Target sequence, protein ninH from Acinetobacter: MTTLFPAEFFDANKGTAYQTALAQFEKPLLKATMIKCHGNQTKAAEILGLNRGTLRKKLDMYGMLNNRGGW

Starting sequence of the 93-residue minibinder: SLADEVASLFELAGKDPKRAVAYLHRGFRLFIMYLLEGPSGSTRKQARRDSERLLRVFRRASKKVGKKDPEARKALKEIARNMSSMIDQAFSQ

Predicted starting complex, target first:
């Protein structure tokens, strides 16, 4: 199987290549959805098709859980 | 094929506003798997062509999803730029 990323990408992101790539999609999407919902995690989870606990974990992982600037 | 599954999910997103974000999320996860593992038996040129086609399908769906939602349109444009960069990195050399 031929890898589609340079070897140094995998070395820099060892064991996390999937998660690193997924973040490039999820962060903009989560941000736009939270802004649309004015910070309402329950409503945002419904729009995203996630349960609220899963959404909260993703927000925490991306440093978006404690956004004082508001949504 | 995996590429066809991704394309179908992106197309469904453009047709179903209520579920669009969920379809895009699932489609993108499969897109990443496609880039990381590649389809069995495909040439590098064919894999690149398929990846570029998937980006075009994503852009068409994104225009439909973001038509009445400026925040969604902004996010989807950023995601499309990220997808383009991923494809370039995957097939550089």
């Amino acid at each position: 199987m031929t890898t589609l990323f340079p070897a140094e990408f995998f070395d820099a992101n060892k064991g996390t290549a999937y998660q690193t790539a997924l973040a490039q999609f999820e962060k903009p999407l989560l941000k736009a959805t939270m802004i649309k919902c004015h910070g309402n995690q329950t409503k945002a989870a419904e729009i995203l098709g996630l349960n609220r606990g899963t959404l909260r974990k993703k927000l925490d992982m991306y440093g978006m859980l404690n956004n004082r600037g508001g949504w | 094929s995996l590429a066809d599954e991704v394309a179908s999910l992106f197309e469904l997103a453009g047709k179903d506003p209520k579920r669009a974000v969920a379809y895009l999320h699932r489609g993108f996860r499969l897109f990443i798997m496609y880039l990381l593992e590649g389809p069995s038996g495909s040439t590098r040129k064919q894999a690149r062509r398929d990846s570029e086609r998937l980006l075009r399908v994503f852009r068409r769906a994104s225009k439909k999803v973001g038509k009445k939602d400026p925040e969604a349109r902004k996010a989807l444009k950023e995601i499309a730029r990220n997808m383009s960069s991923m494809i370039d990195q995957a097939f550089s050399q």

The site is a largely helical, hydrophobic surface of the target that includes Tyr18, Ala21, Leu22, Phe25, Pro28 and Leu29, with the acidic Glu26 alongside. It extends to target Leu4 and Phe5 in the N-terminal loop and to Ile47 and Leu48 in a later helix. The starting binder engages it mainly through helices 2 and 4. All structures and outcomes are computed rather than measured, with each effect inferred by comparing predicted interfaces. Each variant is made from and compared with the parent sequence, meaning the best design up to that point.

## Variant 1: I32Y

The predicted consequence of I32Y for complex formation is a large loss. In the parent sequence, Ile32 on binder helix 2 lies against target Tyr18, Ala21 and Leu22, and the tyrosine keeps all but Leu22. The binder also shifts: its Phe28 reaches target Ala21, but its Leu36 leaves target Phe5 and Tyr18, and its Ala90 leaves target Leu4. The aromatic ring is probably too bulky for this space.

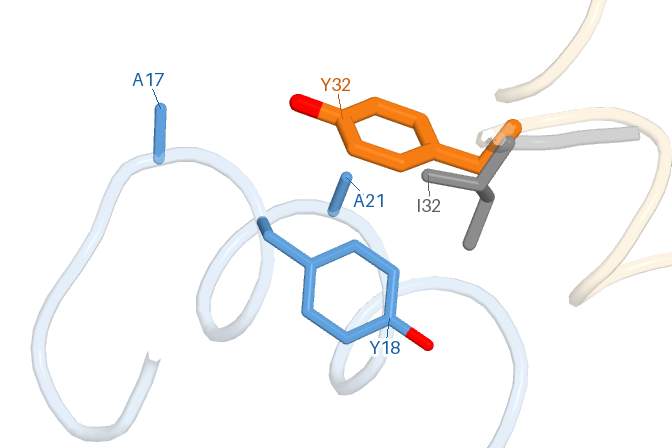
I32Y near target Ala17, Tyr18 and Ala21, with the old binder overlaid on the new pose; close-ups show the old side chain in gray, the new one in orange and target residues in blue. Throughout, dashed lines are the polar contacts of just the one model drawn; some don't hold up in repeat predictions, and the text doesn't count them.

## Variant 2: R29K

With R29K, the modelled association with the target seems to hold. Lysine at this helix 2 position rests against target Tyr18 and Leu22, as arginine does. Both carry a positive charge at the end of an aliphatic stem, and either stem can plausibly cover these hydrophobic neighbours.

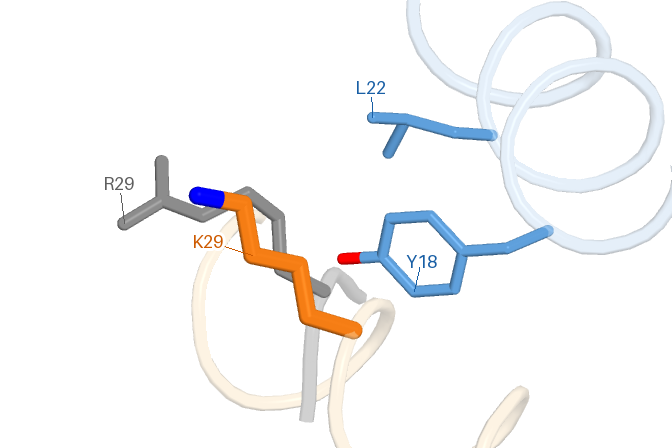
R29K beside target Tyr18 and Leu22.

## Variant 3: E37R

E37R appears neutral for predicted binding. Neither glutamate nor arginine at this helix 2 position makes a persistent target contact, which may be why the charge reversal is tolerated. Binder Leu24 loses its contact with target Phe25 at no evident cost, and the starting design remains the parent sequence.

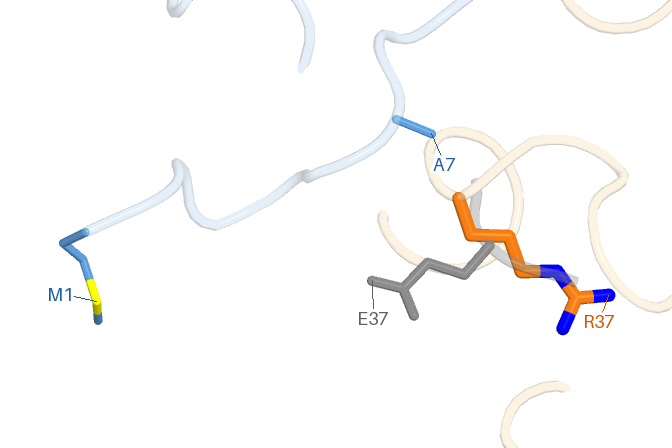
E37R shown with target Met1 and Ala7.

## Variant 4: L35M

For L35M, predicted binding to the target is higher. Leu35 on binder helix 2 meets only target Leu4, whereas methionine also reaches Phe5 and forms a main-chain hydrogen bond with the Leu4 backbone. The longer, unbranched side chain may let the target's N-terminal loop settle closer.

Further along the helix, binder Ala22 gains a backbone hydrogen bond with target Ile47, and binder His25 exchanges target Phe25 for Leu29 and Leu50. Binder Leu24 and Met86 lose target Phe25 and Gln24, respectively. The benefit may therefore be spread over the interface. L35M is carried forward.

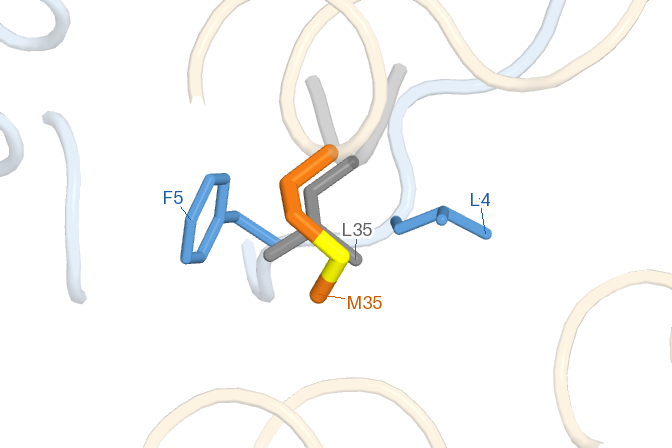
L35M beside target Leu4 and Phe5.

## Variant 5: A72V

A72V makes no appreciable difference to computed complex formation. Ala72 on binder helix 4 has no lasting target contact, and valine only grazes target Ala32. Binder Gln89 picks up target Pro6, but the added contact seems too marginal to matter, and the substitution is not retained.

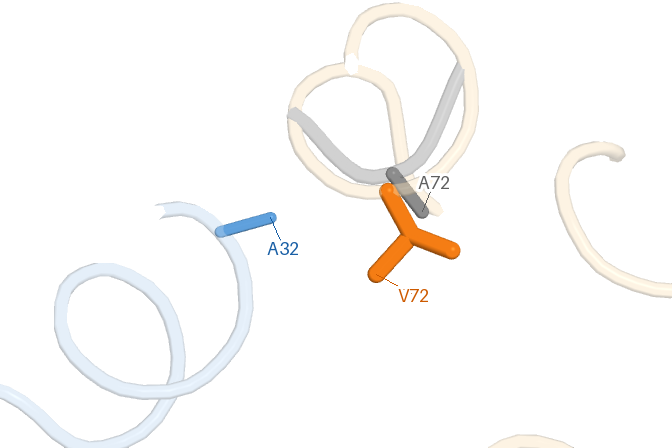
A72V near target Ala32.

## Variant 6: E37D

With E37D, the predicted association appears to be maintained. In the current parent sequence, binder Glu37 brushes target Met1 and Thr2, while the shorter aspartate has no consistent partner. Binder Met35 also loses its backbone hydrogen bond with target Leu4 and its contact with Phe5, which cautions against attributing the L35M gain to those interactions alone. Glutamate is kept.

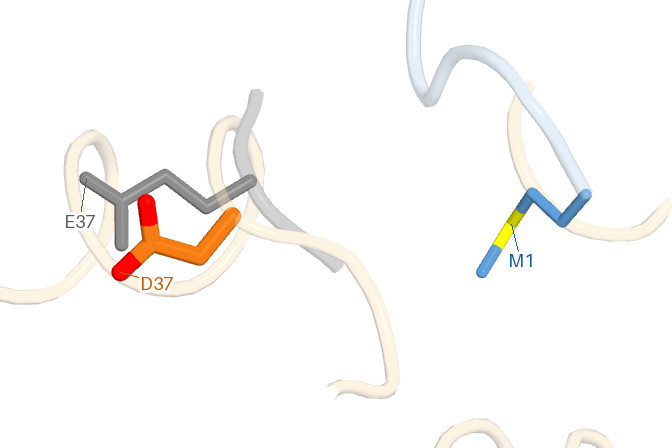
E37D shown with target Met1.

## Variant 7: M33L+M83H

In the prediction, M33L+M83H seems binding-neutral. On binder helix 2, Leu33 makes lighter contact with target Tyr18 than methionine does. On helix 4, His83 preserves the contact with target Phe25, perhaps because an imidazole can lie against an aromatic ring despite its polarity. The separate effects are unresolved, and neither substitution is adopted.

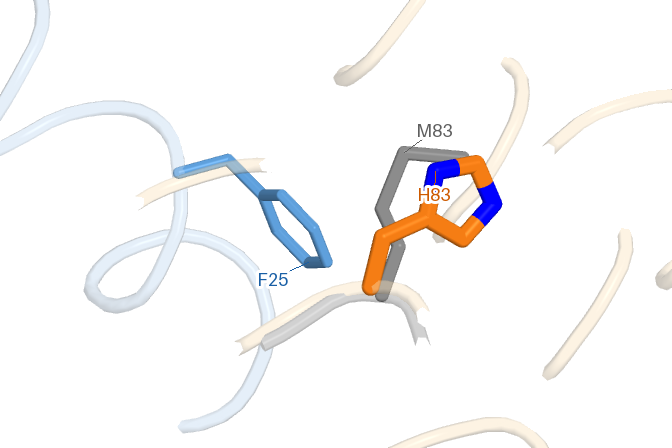
M83H beside target Phe25.

## Variant 8: H25R

For H25R, computed binding to the target is lower. His25 on binder helix 2 hydrogen-bonds to target Glu26 while fitting against Glu26, Leu29 and Leu50. Arginine forms a salt bridge with Glu26, bonds to the target Leu48 backbone and keeps Leu50, but it gives up Leu29 and brings its positive charge near target Lys58. Repulsion and lost packing probably outweigh the new polar interactions, and histidine stays.

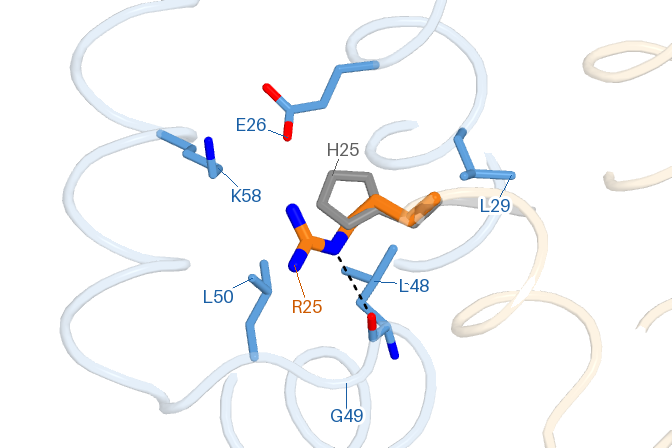
H25R among target Glu26, Leu29, Leu48, Leu50 and Lys58.

## Variant 9: I79F+Q89M

The modelled effect of I79F+Q89M on complex formation is a large loss. Both helix 4 residues extend their reach: binder Phe79 adds target Leu29 to Phe25 and Pro28, and binder Met89 meets target Phe5, Pro6 and Phe9, where glutamine only skims Pro6. Binder Ala75, however, separates from target Pro28. These contacts do not readily explain so large a drop. Crowding by the new phenyl ring is possible, but neither substitution is tested alone.

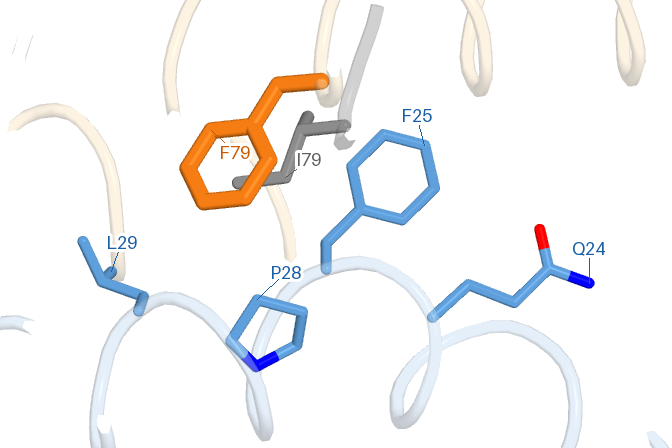
I79F near target Gln24, Phe25, Pro28 and Leu29.

## Variant 10: F28L+I32V

With F28L+I32V, the predicted association seems to improve. Both helix 2 side chains become smaller yet keep their partners: binder Leu28 stays against target Phe25, and binder Val32 against target Tyr18, Ala21, Leu22 and Phe25. Binder His25 gains target Leu48, while binder Met33 loosens from target Tyr18. Less bulk at the centre may let the helix seat more comfortably, although the credit cannot be assigned to either substitution. Both join L35M in the parent sequence.

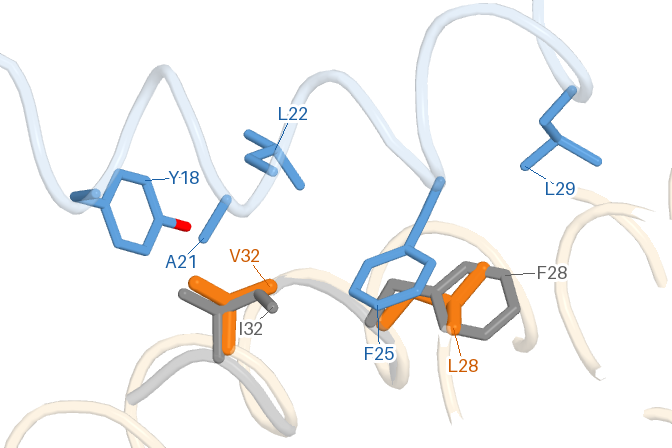
F28L+I32V with target Tyr18, Ala21, Leu22, Phe25 and Leu29.

## Variant 11: R29M

R29M seems to have no effect on modelled binding. Like arginine, binder Met29 contacts target Leu22 and hydrogen-bonds through its backbone to target Tyr18. That bond requires no particular side chain, and the positive charge appears dispensable. The parent sequence is unchanged.

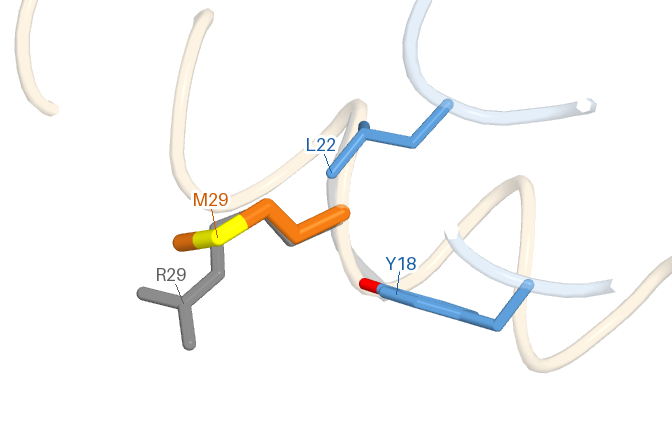
R29M beside target Tyr18 and Leu22.

## Variant 12: V21S+E71V

For V21S+E71V, binding is predicted to be lower. Val21 on binder helix 2 sits among target Leu29, Ile47 and Leu48, and serine no longer reaches Leu29. On helix 4, binder Val71 keeps target Ile35 and adds Ala32. The bond from the binder Arg29 backbone to target Tyr18 disappears, as does the contact of binder Ala90 with target Leu4. A small polar residue in a hydrophobic patch is a plausible cause, though E71V may contribute.

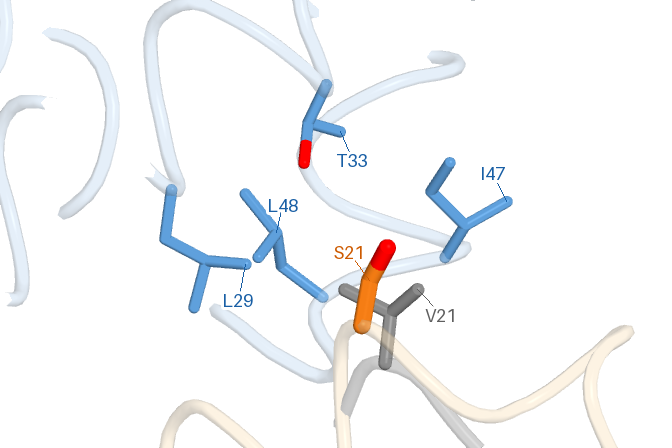
V21S among target Leu29, Thr33, Ile47 and Leu48.

## Variant 13: A22P+M33K

The computed consequence of A22P+M33K, both on helix 2, is a loss in complex formation. Binder Ala22 shares a backbone hydrogen bond with target Ile47 and lies against Leu48. Proline, which has no amide hydrogen to donate, only brushes these residues. Binder Lys33, like methionine, hardly meets target Tyr18.

Binder His25 also loses target Leu48, and binder Arg29 its bond to target Tyr18, while binder Gln89 and Ala90 gain target Phe5. Disruption by proline is a reasonable explanation, but the pair does not isolate it.

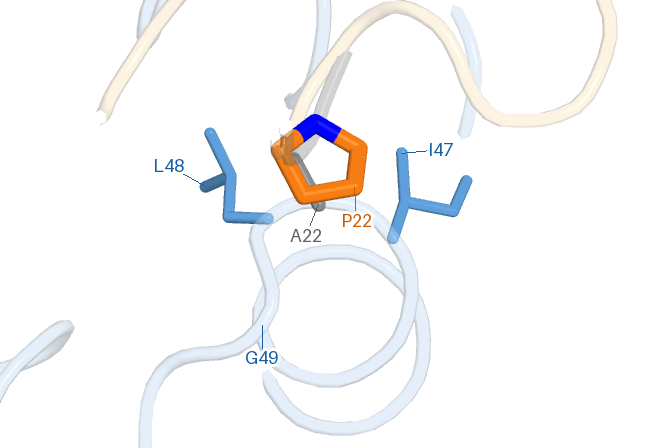
A22P beside target Ile47, Leu48 and Gly49.

## Variant 14: R29L

With R29L, association with the target is expected to hold. Binder Leu29 retains the backbone hydrogen bond to target Tyr18 and the contact with target Leu22. A branched hydrophobe thus seems to serve as well as lysine or methionine, without an advantage over arginine, which is kept.

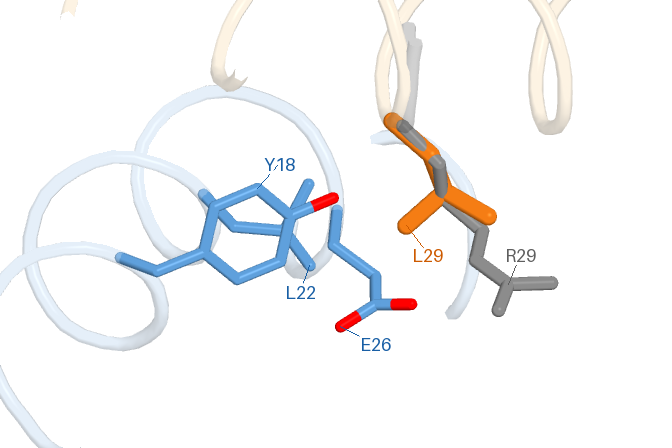
R29L near target Tyr18, Leu22 and Glu26.

## Variant 15: R29T+M86F

R29T+M86F looks neutral for computed binding. The short Thr29 on binder helix 2 makes only glancing contact with target Tyr18 and Leu22. On helix 4, binder Phe86 covers target Phe5, Ala21 and Phe25, as methionine does.

Contacts near the target's N-terminus rearrange: binder Leu36 gains target Phe9, binder Gln89 gains target Phe5, and binder Arg44 hydrogen-bonds to the backbone of target Leu4, from which binder Ala90 withdraws. Gains and losses may offset each other, and the pair is not carried forward.

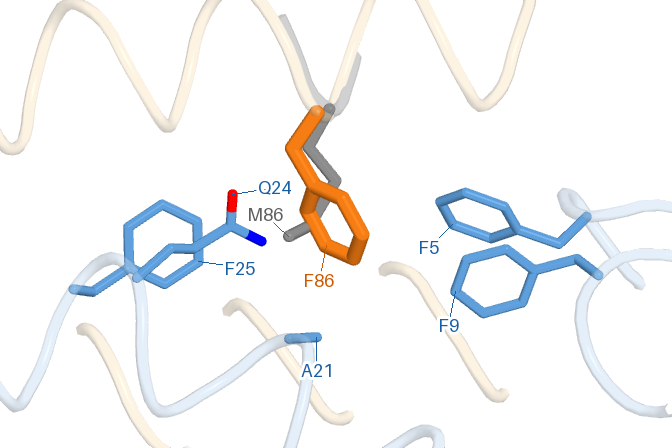
M86F among target Phe5, Phe9, Ala21, Gln24 and Phe25.

## Variant 16: H25I+N82F

For H25I+N82F, modelled binding is much lower. Ile25 on binder helix 2 touches target Glu26, Leu29 and Leu48, but loses Leu50 and cannot hydrogen-bond to Glu26. Phe82 on binder helix 4 remains against target Gln24 and Phe25 without asparagine's bond to the Gln24 backbone.

Binder Met33, Glu71 and Ala75 gain contacts, whereas binder Val21 loses target Leu29, binder Val32 loses target Leu22, and binder Arg29 loses its bond to target Tyr18. Covering polar target groups without supplying a partner is likely to be costly, although each substitution's share is unknown.

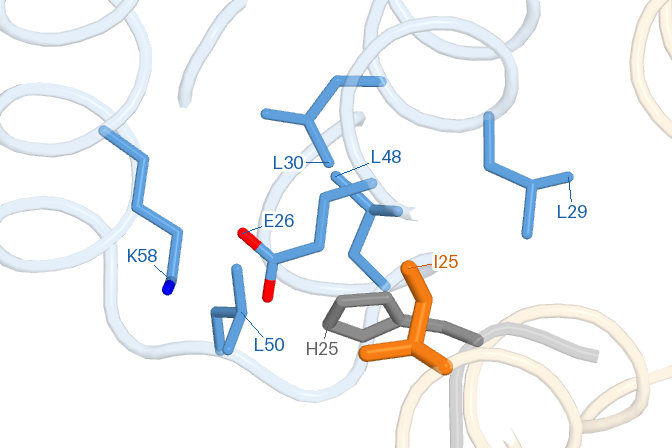
H25I among target Glu26, Leu29, Leu48, Leu50 and Lys58.

## Variant 17: A72M+Q89L

A72M+Q89L brings no clear difference in predicted complex formation. On binder helix 4, Met72 reaches target Leu29 and Ala32, where alanine only grazes Ala32. Binder Leu89 trades glutamine's faint contact with target Pro6 for a fuller one with Phe5. The added hydrophobic contact yields no evident benefit, and the parent sequence stands.

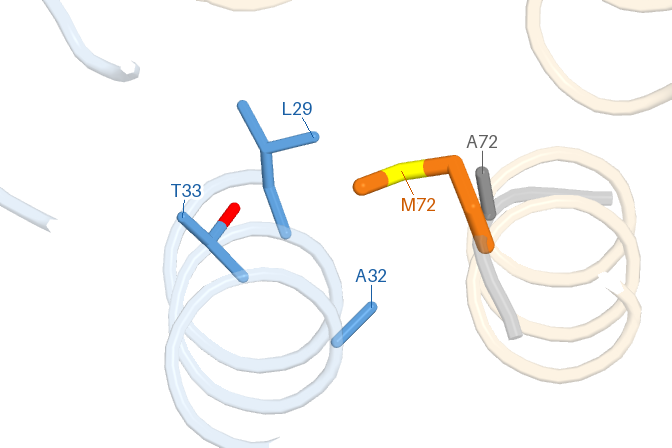
A72M near target Leu29, Ala32 and Thr33.

## Variant 18: V21I

With V21I, the computed association appears steady. Isoleucine on binder helix 2 occupies the same patch as valine, formed by target Leu29, Ile47 and Leu48, and binder Glu71 gains target Ala32. The patch seems to accept a slightly larger branched hydrophobe without rewarding it, so valine is retained.

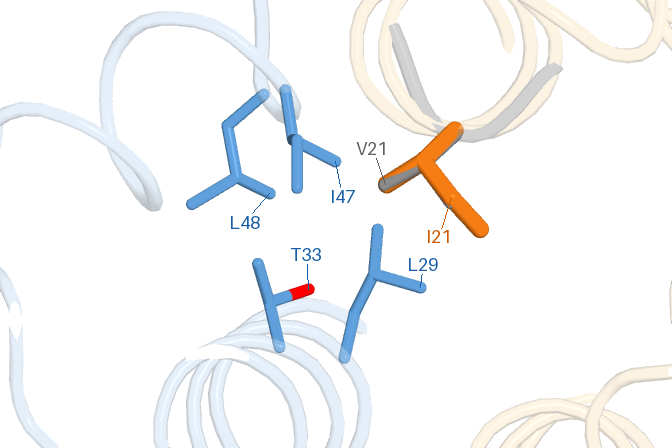
V21I among target Leu29, Thr33, Ile47 and Leu48.

## Final design and target preferences

The best design overall is variant 10, which carries F28L+I32V+L35M and is predicted to bind far better than the starting design.

Final sequence: SLADEVASLFELAGKDPKRAVAYLHRGLRLFVMYMLEGPSGSTRKQARRDSERLLRVFRRASKKVGKKDPEARKALKEIARNMSSMIDQAFSQ

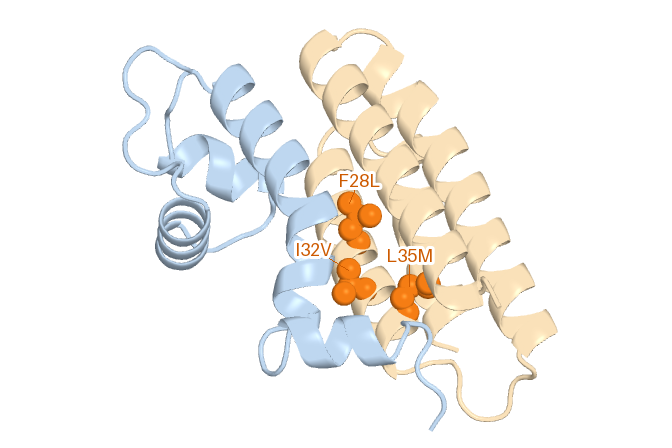
The final complex, with the target in pale blue, the binder in pale orange and the side chains that differ from the start as orange spheres.

The predictions favor moderately sized aliphatic side chains where binder helix 2 crosses target Tyr18, Ala21, Leu22 and Phe25. Binder Leu28 and Val32 are favored as a pair, and tyrosine at position 32 is strongly disfavored. Toward target Leu4 and Phe5, a flexible methionine is preferred to leucine at binder position 35, with Leu36 extending the hydrophobic surface. On binder helix 4, Ile79, Met83 and Met86 help enclose target Phe25.

Near target Ile47 and Leu48, the favored designs have valine or isoleucine at binder position 21 and alanine at 22, whose backbone is free to hydrogen-bond. They also keep compact polar partners for the target's polar groups: binder His25 for target Glu26, and binder Asn82 for the target Gln24 backbone.

The predictions argue against arginine at binder position 25, close to target Lys58. Binder Ser21, Pro22, Ile25, Phe79 and Phe82 are also suspect, although each appears only within an unfavorable pair. Binder positions 29, 37 and 72 tolerate varied side chains without improvement. Overall, the modelled interface favors close fit and satisfied hydrogen bonds over added bulk or extra contact at its edges.